Substitutions in an antibody Fv against a MAM domain-containing protein

The target was a MAM domain-containing protein from Onchocercidae: MEEEKYEERRATLSFSYWRSNNISKLDVCIAQQNAFICTYTAPDIVGNELRWIKQKITLSNNLLTPFKIVFRARNIHTPSDIVAVDEIEYSNYPPKAFSSSVCFI

The starting Fv, with its heavy chain (HC) and light chain (LC) each numbered sequentially, was: VH: EVQLQQSGAELVRPGALVKLSCKASGFNLNYYFIHWVKQRPEQGLELIGWILAFFDRIIYDPKFQDKASITADTSSNTAYLQLSSLTSEDTAVYYCARTNPTRGLYWGQGTTLTVSS VL: DIKMTQSPSSMSASLGESVTITCKASRDIGNHISWYQQKPWKSPKTLIYYNSNLADGVPSRFSGSGSGQDYSLTISSLESDDTATYYCLQELSEPYTFGSGTKLELK

Folding the sequences together gives this model.
């Protein structure tokens, strides 16, 4: 009766991001049917450097139903408010044949 | 450590073209907003526009749209402001400035441009 | 364009006094305002960003306040080093626009 089934259903999302300021925010969210849950928010920039940051997160949502990975930018008010994402890689562990997609909003 | 080194004073004739430079050191210019600001003694400060070179994004204030051309050379870590069809109204000090993640500007020392016949 | 009406255009004050400089925007700018100090023959220096946040190395005797269309910079306990021209800048909408400046002279 041991509880190890959850560990067998891991997904990893790797990406790079760039943010112009601490007012504009980046979230990573999962959309499934009528559920929308944000599991990661990029931390505030520390110091005076703007640079691309590589990030890797583990997705712990139910991976047995279709879902979408959503990169959400918040507080974009002026042309100088920029949130950029690149180098998006998704890996499913263990691999399973089910649908998933990534979109920006 | 972080510095914006602007080119020296310019004395030019009306109708000419001039290209002012702003060399960055201590950071990669490619990933920062570089603003250009005009200051005449009696007119105060006016934003000309800005460039974010990595994304090829350039924004101008509409009144400078036909006067100014902002570019950058990332290999030399230098931004440029080109001013065309010079008149006495272009006589000013020109500053370049970098944005700070805290939403302020970090300023260069300024370049004095004098347009004189 | 958002117009920034800055007042007064100039002022004199004594050491140790407190002064207030105002900027009125032609519409609500939602705290998207910054304040700059420019000393004679020097480049401008950021004092305040996003209405009320001090830039690095700026003394706490400088403060920004306001909301909506009405904003102010307060300088308390004036020092001789505060002789400068002060500018506000709205950063809500392009083209970003500066106030006309306030010259502060100490007696």
């Amino acid at each position: 009766m041991e509880e190890e089934k959850y560990e067998e259903r891991r997904a990893t999302l790797s990406f790079s991001y760039w943010r112009s300021n601490n007012i504009s925010k980046l979230d990573v969210c999962i959309a499934q049917q009528n559920a929308f849950i944000c599991t990661y928010t990029a931390p505030d920039i520390v110091g005076n450097e703007l640079r691309w940051i590589k990030q890797k997160i583990t997705l712990s949502n139910n991976l047995l139903t279709p879902f979408k990975i959503v990169f959400r930018a918040r507080n974009i008010h002026t042309p100088s408010d920029i949130v950029a994402v690149d180098e998006i890689e998704y890996s499913n562990y263990p691999p399973k044949a089910f649908s998933s997609s990534v979109c920006f909003i | 450590e972080v510095q914006l080194q602007q080119s020296g004073a310019e004395l030019v004739r009306p109708g000419a073209l001039v290209k002012l430079s702003c060399k960055a050191s201590g950071f990669n210019l490619n990933y920062y907003f570089i603003h250009w600001v005009k200051q005449r003694p009696e007119q105060g400060l006016e934003l000309i526009g800005w460039i974010l070179a990595f994304f090829d994004r350039i924004i101008y204030d509409p009144k400078f749209q036909d006067k100014a051309s902002i570019t950058a050379d990332t290999s030399s870590n230098t931004a440029y402001l080109q001013l065309s069809s010079l008149t006495s109204e272009d006589t000013a000090v020109y500053y370049c400035a970098r944005t700070n993640p805290t939403r302020g500007l970090y300023w260069g020392q300024g370049t004095t441009l004098t347009v004189s016949s | 364009d958002i117009k920034m009406t800055q007042s007064p255009s100039s002022m004199s004050a004594s050491l140790g006094e407190s002064v207030t400089i105002t900027c009125k925007a032609s519409r609500d700018i939602g705290n998207h305002i910054s304040w700059y100090q420019q000393k004679p023959w020097k480049s401008p220096k950021t004092l305040i960003y996003y209405n009320s946040n001090l830039a690095d190395g700026v003394p706490s005797r400088f403060s920004g306040s306001g909301s909506g269309q009405d904003y102010s910079l307060t300088i308390s306990s004036l020092e001789s080093d505060d002789t400068a021209t002060y500018y506000c800048l709205q950063e809500l909408s392009e083209p970003y626009t500066f106030g006309s400046g306030t010259k502060l002279e100490l007696k």

All structures and binding effects were predicted from computer models, and none was measured.

Round 1 tried HC F33M/R98D/N100R. HC F33 had rested against target S20, S80 and I82, while HC R98 and N100 had hydrogen-bonded to target N48. Carrying these substitutions, the modelled complex appeared less stable than the starting design. The variant could not be placed reliably, but disturbed bonding around target N48 was a possible cause.

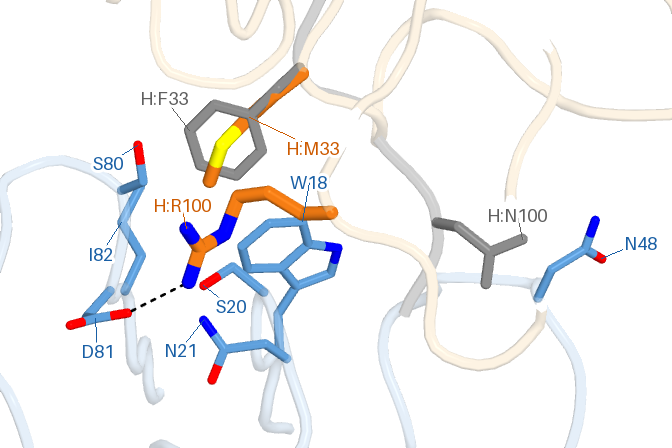
HC F33M/N100R near target S20, N48, S80 and I82, with old side chains gray, new ones orange and target residues blue. In every panel, a dashed line is a polar contact in that particular model; the text counts only contacts that most of the models share.

Round 2 tried HC F33L/L52R/P101A. Besides the HC F33 ring, this replaced a leucine lying on target W18 and a proline against target I45 and L50. The variant's predicted engagement with the target faded. Its contacts were uncertain, though a charged arginine may have been a poor substitute for leucine beside a tryptophan ring.

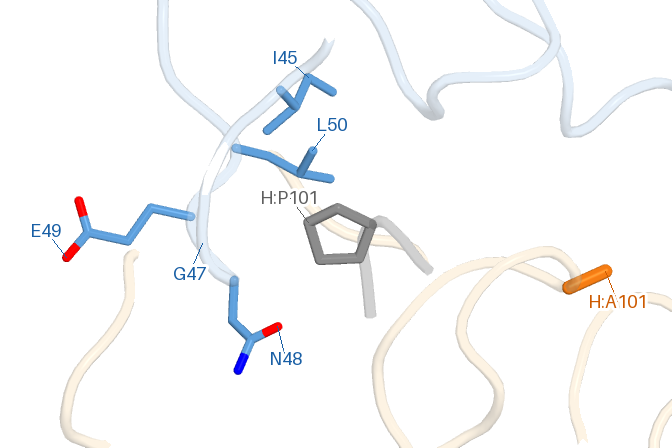
HC P101A, overlaid on the earlier pose, near target I45, N48 and L50.

Round 3 tried HC Y31H/Y32P/F33L, changing three consecutive aromatics. HC Y31 had touched target W52, and HC Y32 had lain along target E49 and L50, bonding to the latter's backbone. Predicted affinity diminished versus the running best. No dependable pose emerged. Proline could not supply the tyrosine's hydroxyl and may also have bent the loop.

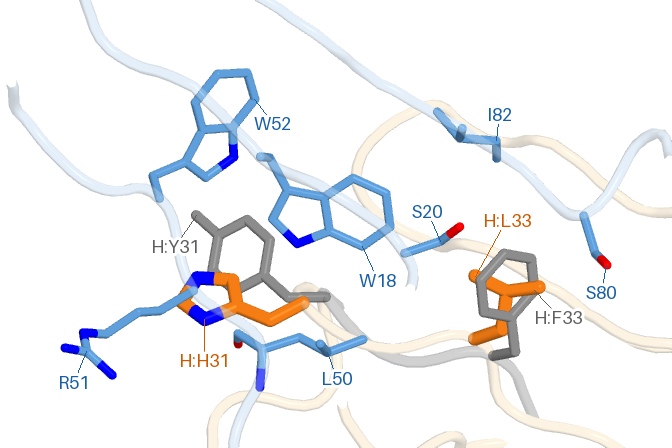
HC Y31H/F33L near target S20, W52, S80 and I82.

Round 4 combined HC R103Y with LC H32T/Y96S. HC R103 had made no lasting contact, LC H32 had grazed target H77, and LC Y96 had hydrogen-bonded to target S80. Computed binding deteriorated. The new geometry was unresolved, but serine was probably too short to reach the tyrosine's partner.

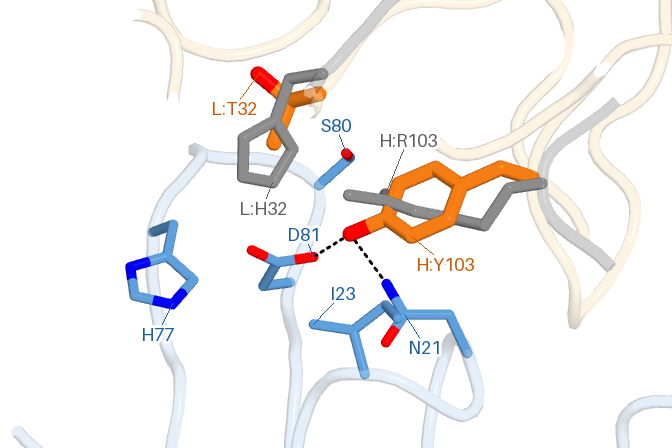
HC R103Y and LC H32T near target N21, I23, H77 and D81.

Round 5 tried HC Y32W/F55P. The tyrosine had held target E49 and L50, and the phenylalanine had covered target W18, W52 and A84. What the pair produced was much weaker predicted binding. With no trustworthy pose, plausible causes were the loss of a ring from the tryptophan patch and of the hydroxyl beside target L50.

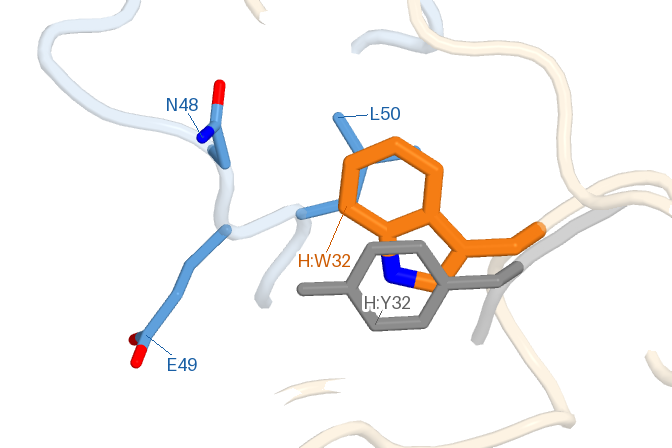
HC Y32W, overlaid on the earlier pose, near target N48, E49 and L50.

Round 6 paired HC Y31E with LC L92I. The tyrosine had leaned on target W52, and the leucine had brushed target H77 and T78. The modelled complex appeared about as stable as the running best, which was retained. HC E31 only skimmed target W18 and L50, LC I92 had no persistent contact, and HC N100 lost its hydrogen bond to target N48. Neither that bond nor the HC Y31 ring seemed essential.

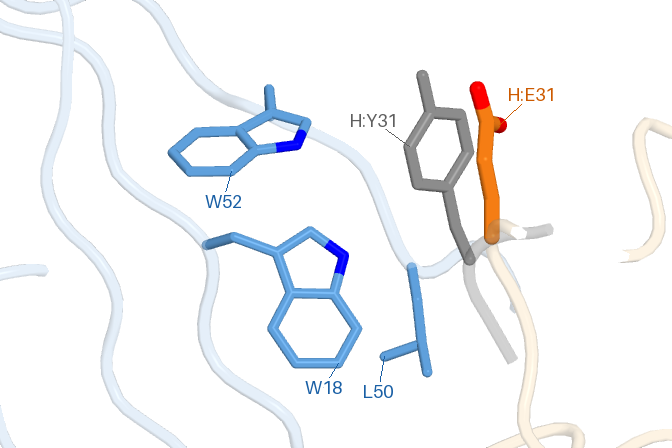
HC Y31E near target W18, L50 and W52.

Round 7 again included LC L92I, this time with HC F33K, replacing the ring against target S20, S80 and I82. Predicted engagement faded sharply, and the variant found no clear pose. Since LC L92I had been tolerated in round 6, lysine was the likelier cause, perhaps because burying its charge was costly.

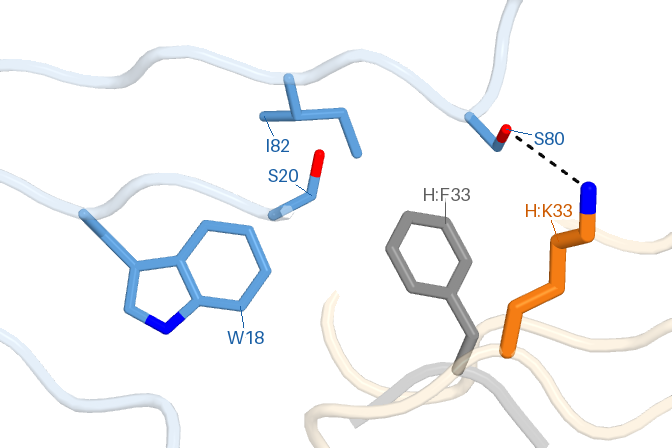
HC F33K near target W18, S20, S80 and I82.

Round 8 tried HC F33L/P101A/R103K. The phenylalanine had touched target S20, S80 and I82, the proline target I45 and L50, and the arginine nothing consistently. Predicted affinity improved, and this became the running best.

HC L33 rested on target S80. HC A101 sat against target I45 and N48 and made backbone-to-backbone hydrogen bonds with target N22 and N48, plausibly helped by the amide hydrogen that proline lacks. HC K103 lay along target N21 and I23 and formed a salt bridge with target D81. These gains apparently outweighed lost packing of HC Y32 on target E49 and HC F55 on both target tryptophans. HC F33L/P101A had also appeared in round 2, so the difference lay in keeping HC L52, adding HC K103, or both.

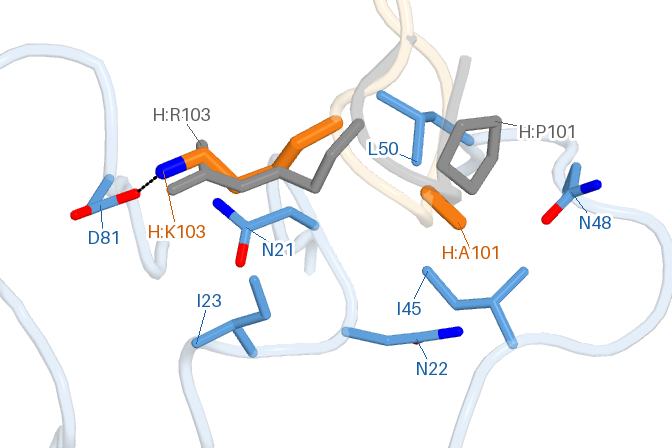
HC P101A/R103K near target N21, N22, I23, I45, N48 and D81.

Round 9 tried HC Y31I/L33Q, whose original residues had touched target W52 and S80, respectively. Computed binding deteriorated greatly, and no reliable contacts could be assigned. Because HC position 31 had already tolerated losing its ring, suspicion fell on the polar glutamine, echoing the lysine of round 7.

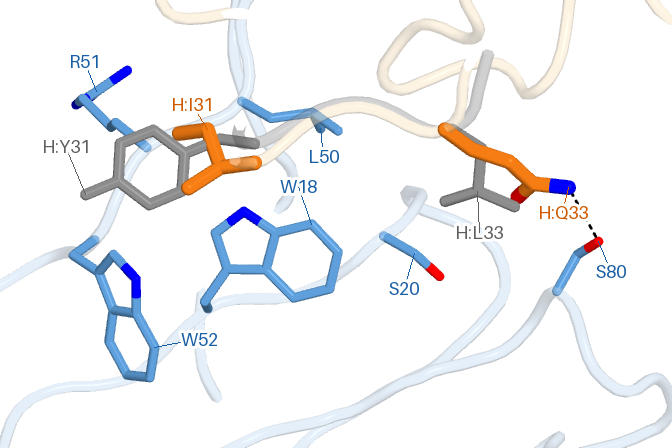
HC Y31I/L33Q near target W18, S20, W52 and S80.

Round 10 combined HC F54L/R57K with LC L92Y. HC F54 had lain on target W18 and W52, HC R57 had grazed target P79 and I82, and LC L92 had grazed target H77 and T78. The result was tighter predicted binding, and all three substitutions were carried forward. HC L54 stayed on target W18, which HC F55 also regained. HC K57 lay against target P79 and bonded to its backbone, while LC Y92 met target H77. Firming up two marginal contacts probably helped, though no substitution was tested alone.

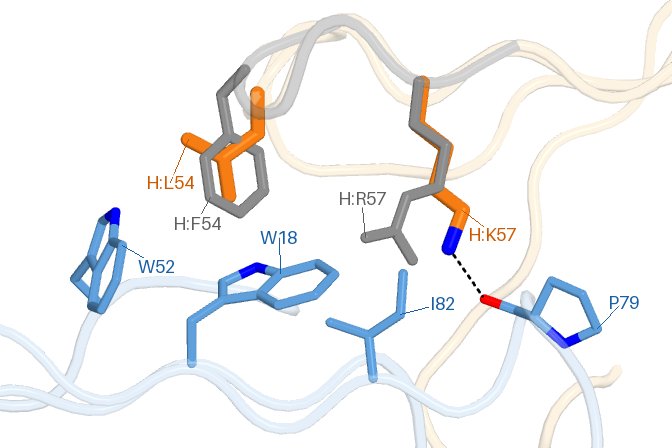
HC F54L/R57K near target W18, W52, P79 and I82.

Round 11 combined HC I59W with LC E94I/Y96Q. HC I59 had brushed target P79, LC E94 had rested on target T78 and P79, and LC Y96 had hydrogen-bonded to target T78 and S80. The modelled complex appeared less stable than the running best. HC W59 found no regular partner, LC I94 kept only target P79, and LC Q96 scarcely reached target S80. Elsewhere, HC K57 gained target I82 and HC Y31 left target W52. As in round 4, losing the hydrogen bonding of LC Y96 was a likely cost.

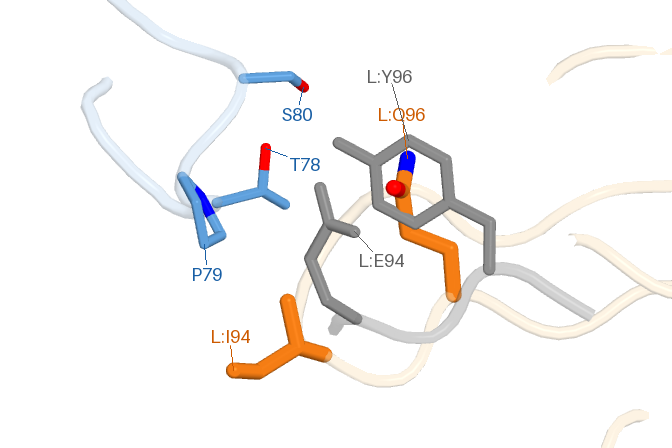
LC E94I/Y96Q near target T78, P79 and S80.

Round 12 tried HC F55W/N100I. The phenylalanine had covered target W18, W52, I82 and A84, and the asparagine had adjoined target N48. Predicted engagement faded markedly. Yet HC W55 kept all those partners except target I82, HC I100 still touched target N48, and HC R98 gained a bond to that residue's backbone. The contacts did not explain so large a drop.

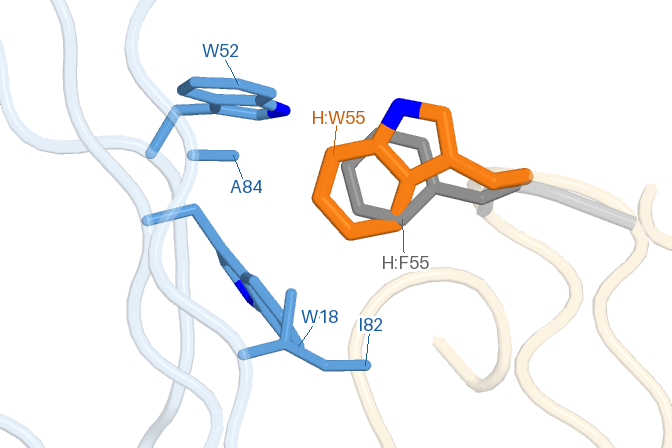
HC F55W near target W18, W52, I82 and A84.

Round 13 paired HC A101F with LC Y50D. The alanine had bonded to the backbone of target N22 and N48 beside target I45, and the tyrosine had covered target I23. Predicted affinity fell far below the running best, with no settled pose. Phenylalanine may have crowded the backbone pairing, or aspartate may have been a poor neighbour for nonpolar target I23.

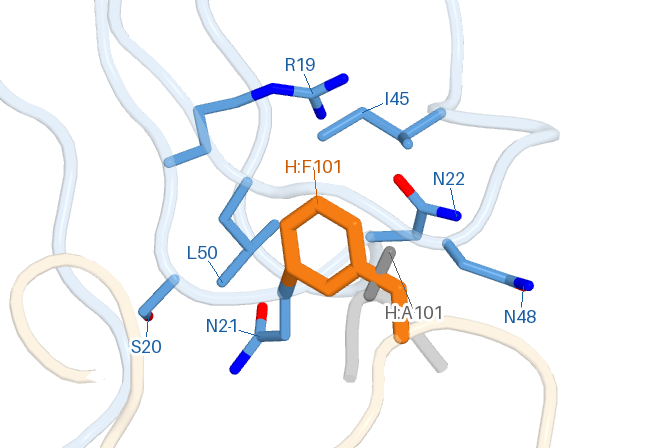
HC A101F near target N22, I45, N48 and L50.

Round 14 paired HC W50H with LC Y50L. The tryptophan had spanned target P79 and S80, and the tyrosine had rested on target I23. Computed binding deteriorated severely. The variant could not be positioned with confidence, but both substitutions reduced aromatic surface, suggesting that at least one of the large rings mattered.

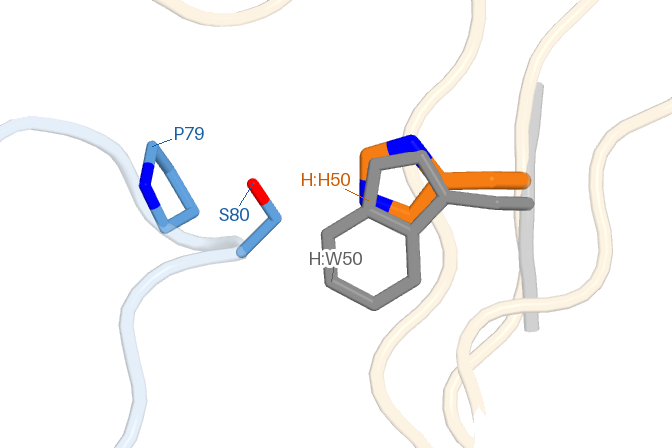
HC W50H, overlaid on the earlier pose, near target P79 and S80.

Round 15 tried HC Y31L/G104E. HC Y31 had touched target W52 and bonded through its own backbone to target W18, while HC G104 had no stable contact. The pair produced tighter predicted binding and became the running best. HC L31 kept the backbone bond but not the packing, and HC E104 made no lasting contact either, so the contacts left the gain unexplained.

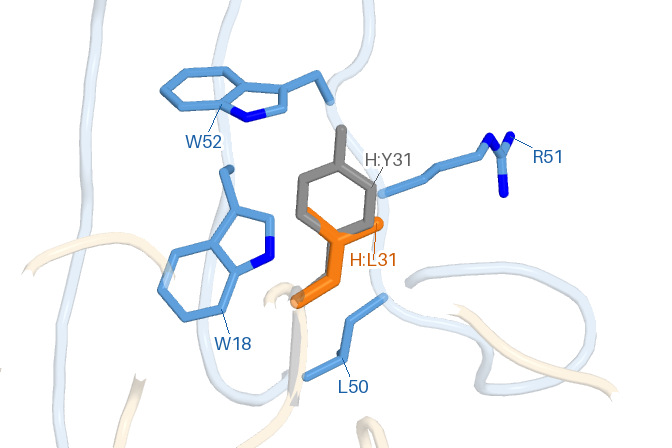
HC Y31L near target W18, L50, R51 and W52.

Round 16 tried HC Y32M/N100T/A101R. The tyrosine had held target E49 and L50, the asparagine target N48, and the alanine target N22, I45 and N48. The modelled complex appeared less stable than the running best. HC M32 kept the packing but lost the bond to target L50, and HC T100 made only glancing contacts. HC R101 bonded to target N22, G47 and N48, although its backbone pairing with the last was gone. HC R98 gained a bond to target N48, while HC L31 lost its bond to target W18 and LC H32 its packing on target H77. The arginine's wider reach apparently did not repay these losses.

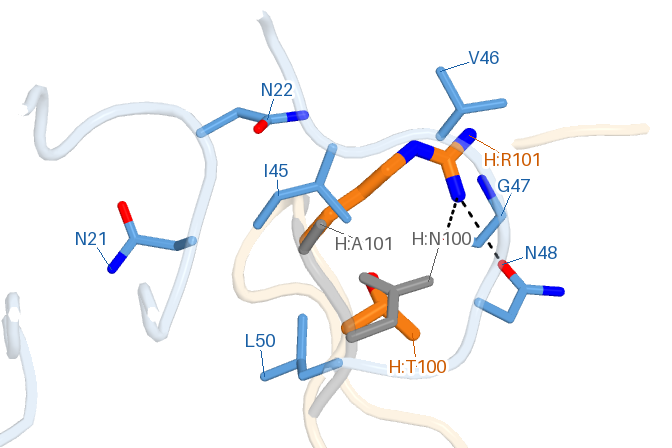
HC N100T/A101R near target N22, I45, V46, G47 and N48.

Round 17 combined HC L31N/T102Y with LC H32Q. HC L31 had bonded to target W18, HC T102 had skimmed target N48, and LC H32 had leaned on target H77. Predicted engagement faded. HC Y102 and LC E94 gained bonds to target N22 and S80, respectively, and LC Q32 shifted to target I23. However, HC N31 lost the backbone bond and LC Y96 no longer packed against target T78, which may have outweighed the additions.

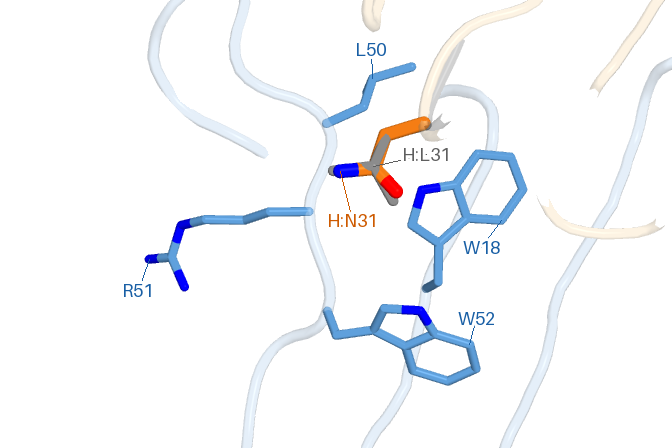
HC L31N near target W18, L50, R51 and W52.

Round 18 combined HC I58T with LC N31K/H32Q. Of the old residues, only LC H32 had a regular partner, target H77. Predicted affinity was roughly retained, and the running best stayed unchanged. HC T58 and LC K31 made no lasting contact, and LC Q32 merely brushed target I23 and H77. LC E94 gained bonds to target S80, while HC Y32 left target E49. LC H32Q thus seemed tolerable, pointing to the HC substitutions as the likelier problem in round 17.

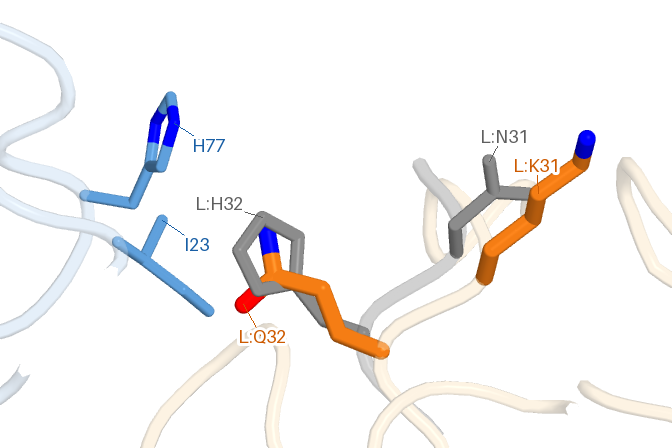
LC N31K/H32Q near target I23 and H77.

The best design came from round 15 and was predicted to bind far better than the start. It carried HC Y31L/F33L/F54L/R57K/P101A/R103K/G104E and LC L92Y: VH: EVQLQQSGAELVRPGALVKLSCKASGFNLNLYLIHWVKQRPEQGLELIGWILALFDKIIYDPKFQDKASITADTSSNTAYLQLSSLTSEDTAVYYCARTNATKELYWGQGTTLTVSS VL: DIKMTQSPSSMSASLGESVTITCKASRDIGNHISWYQQKPWKSPKTLIYYNSNLADGVPSRFSGSGSGQDYSLTISSLESDDTATYYCLQEYSEPYTFGSGTKLELK

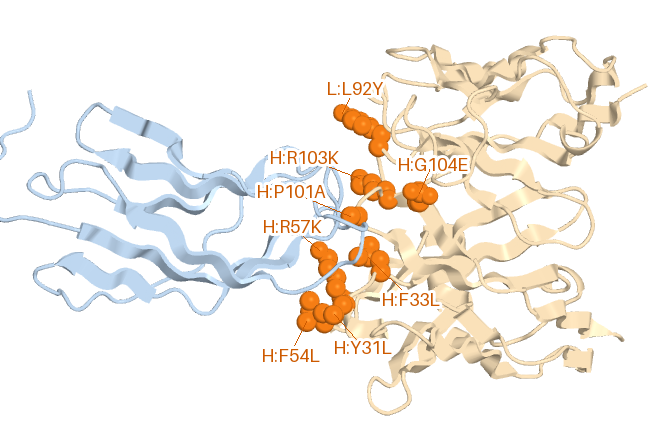
The final complex, with the target pale blue, the binder pale orange and side chains that differ from the start as orange spheres.

Overall, the predictions favored nonpolar cover for target W18, W52 and A84, supplied by HC L52, L54 and F55. Along target T78 to S80, they favored leucine at HC 33, a broad ring at HC 50, lysine at HC 57 and a hydrogen-bonding tyrosine at LC 96. They also favored a small residue at HC 101 to pair with the backbone of target N22 and N48, lysine at HC 103 opposite target D81, and tyrosines at HC 32 and LC 50 for target L50 and I23. At HC 31, a ring seemed dispensable.

The predictions disfavored variants with charged or polar residues at HC 33 or 52, proline at HC 32 or 55, bulky residues at HC 101, the HC F55W/N100I pair, or smaller replacements for HC W50, LC Y50 and LC Y96. Because every round changed several residues, these preferences remained inferences from combinations.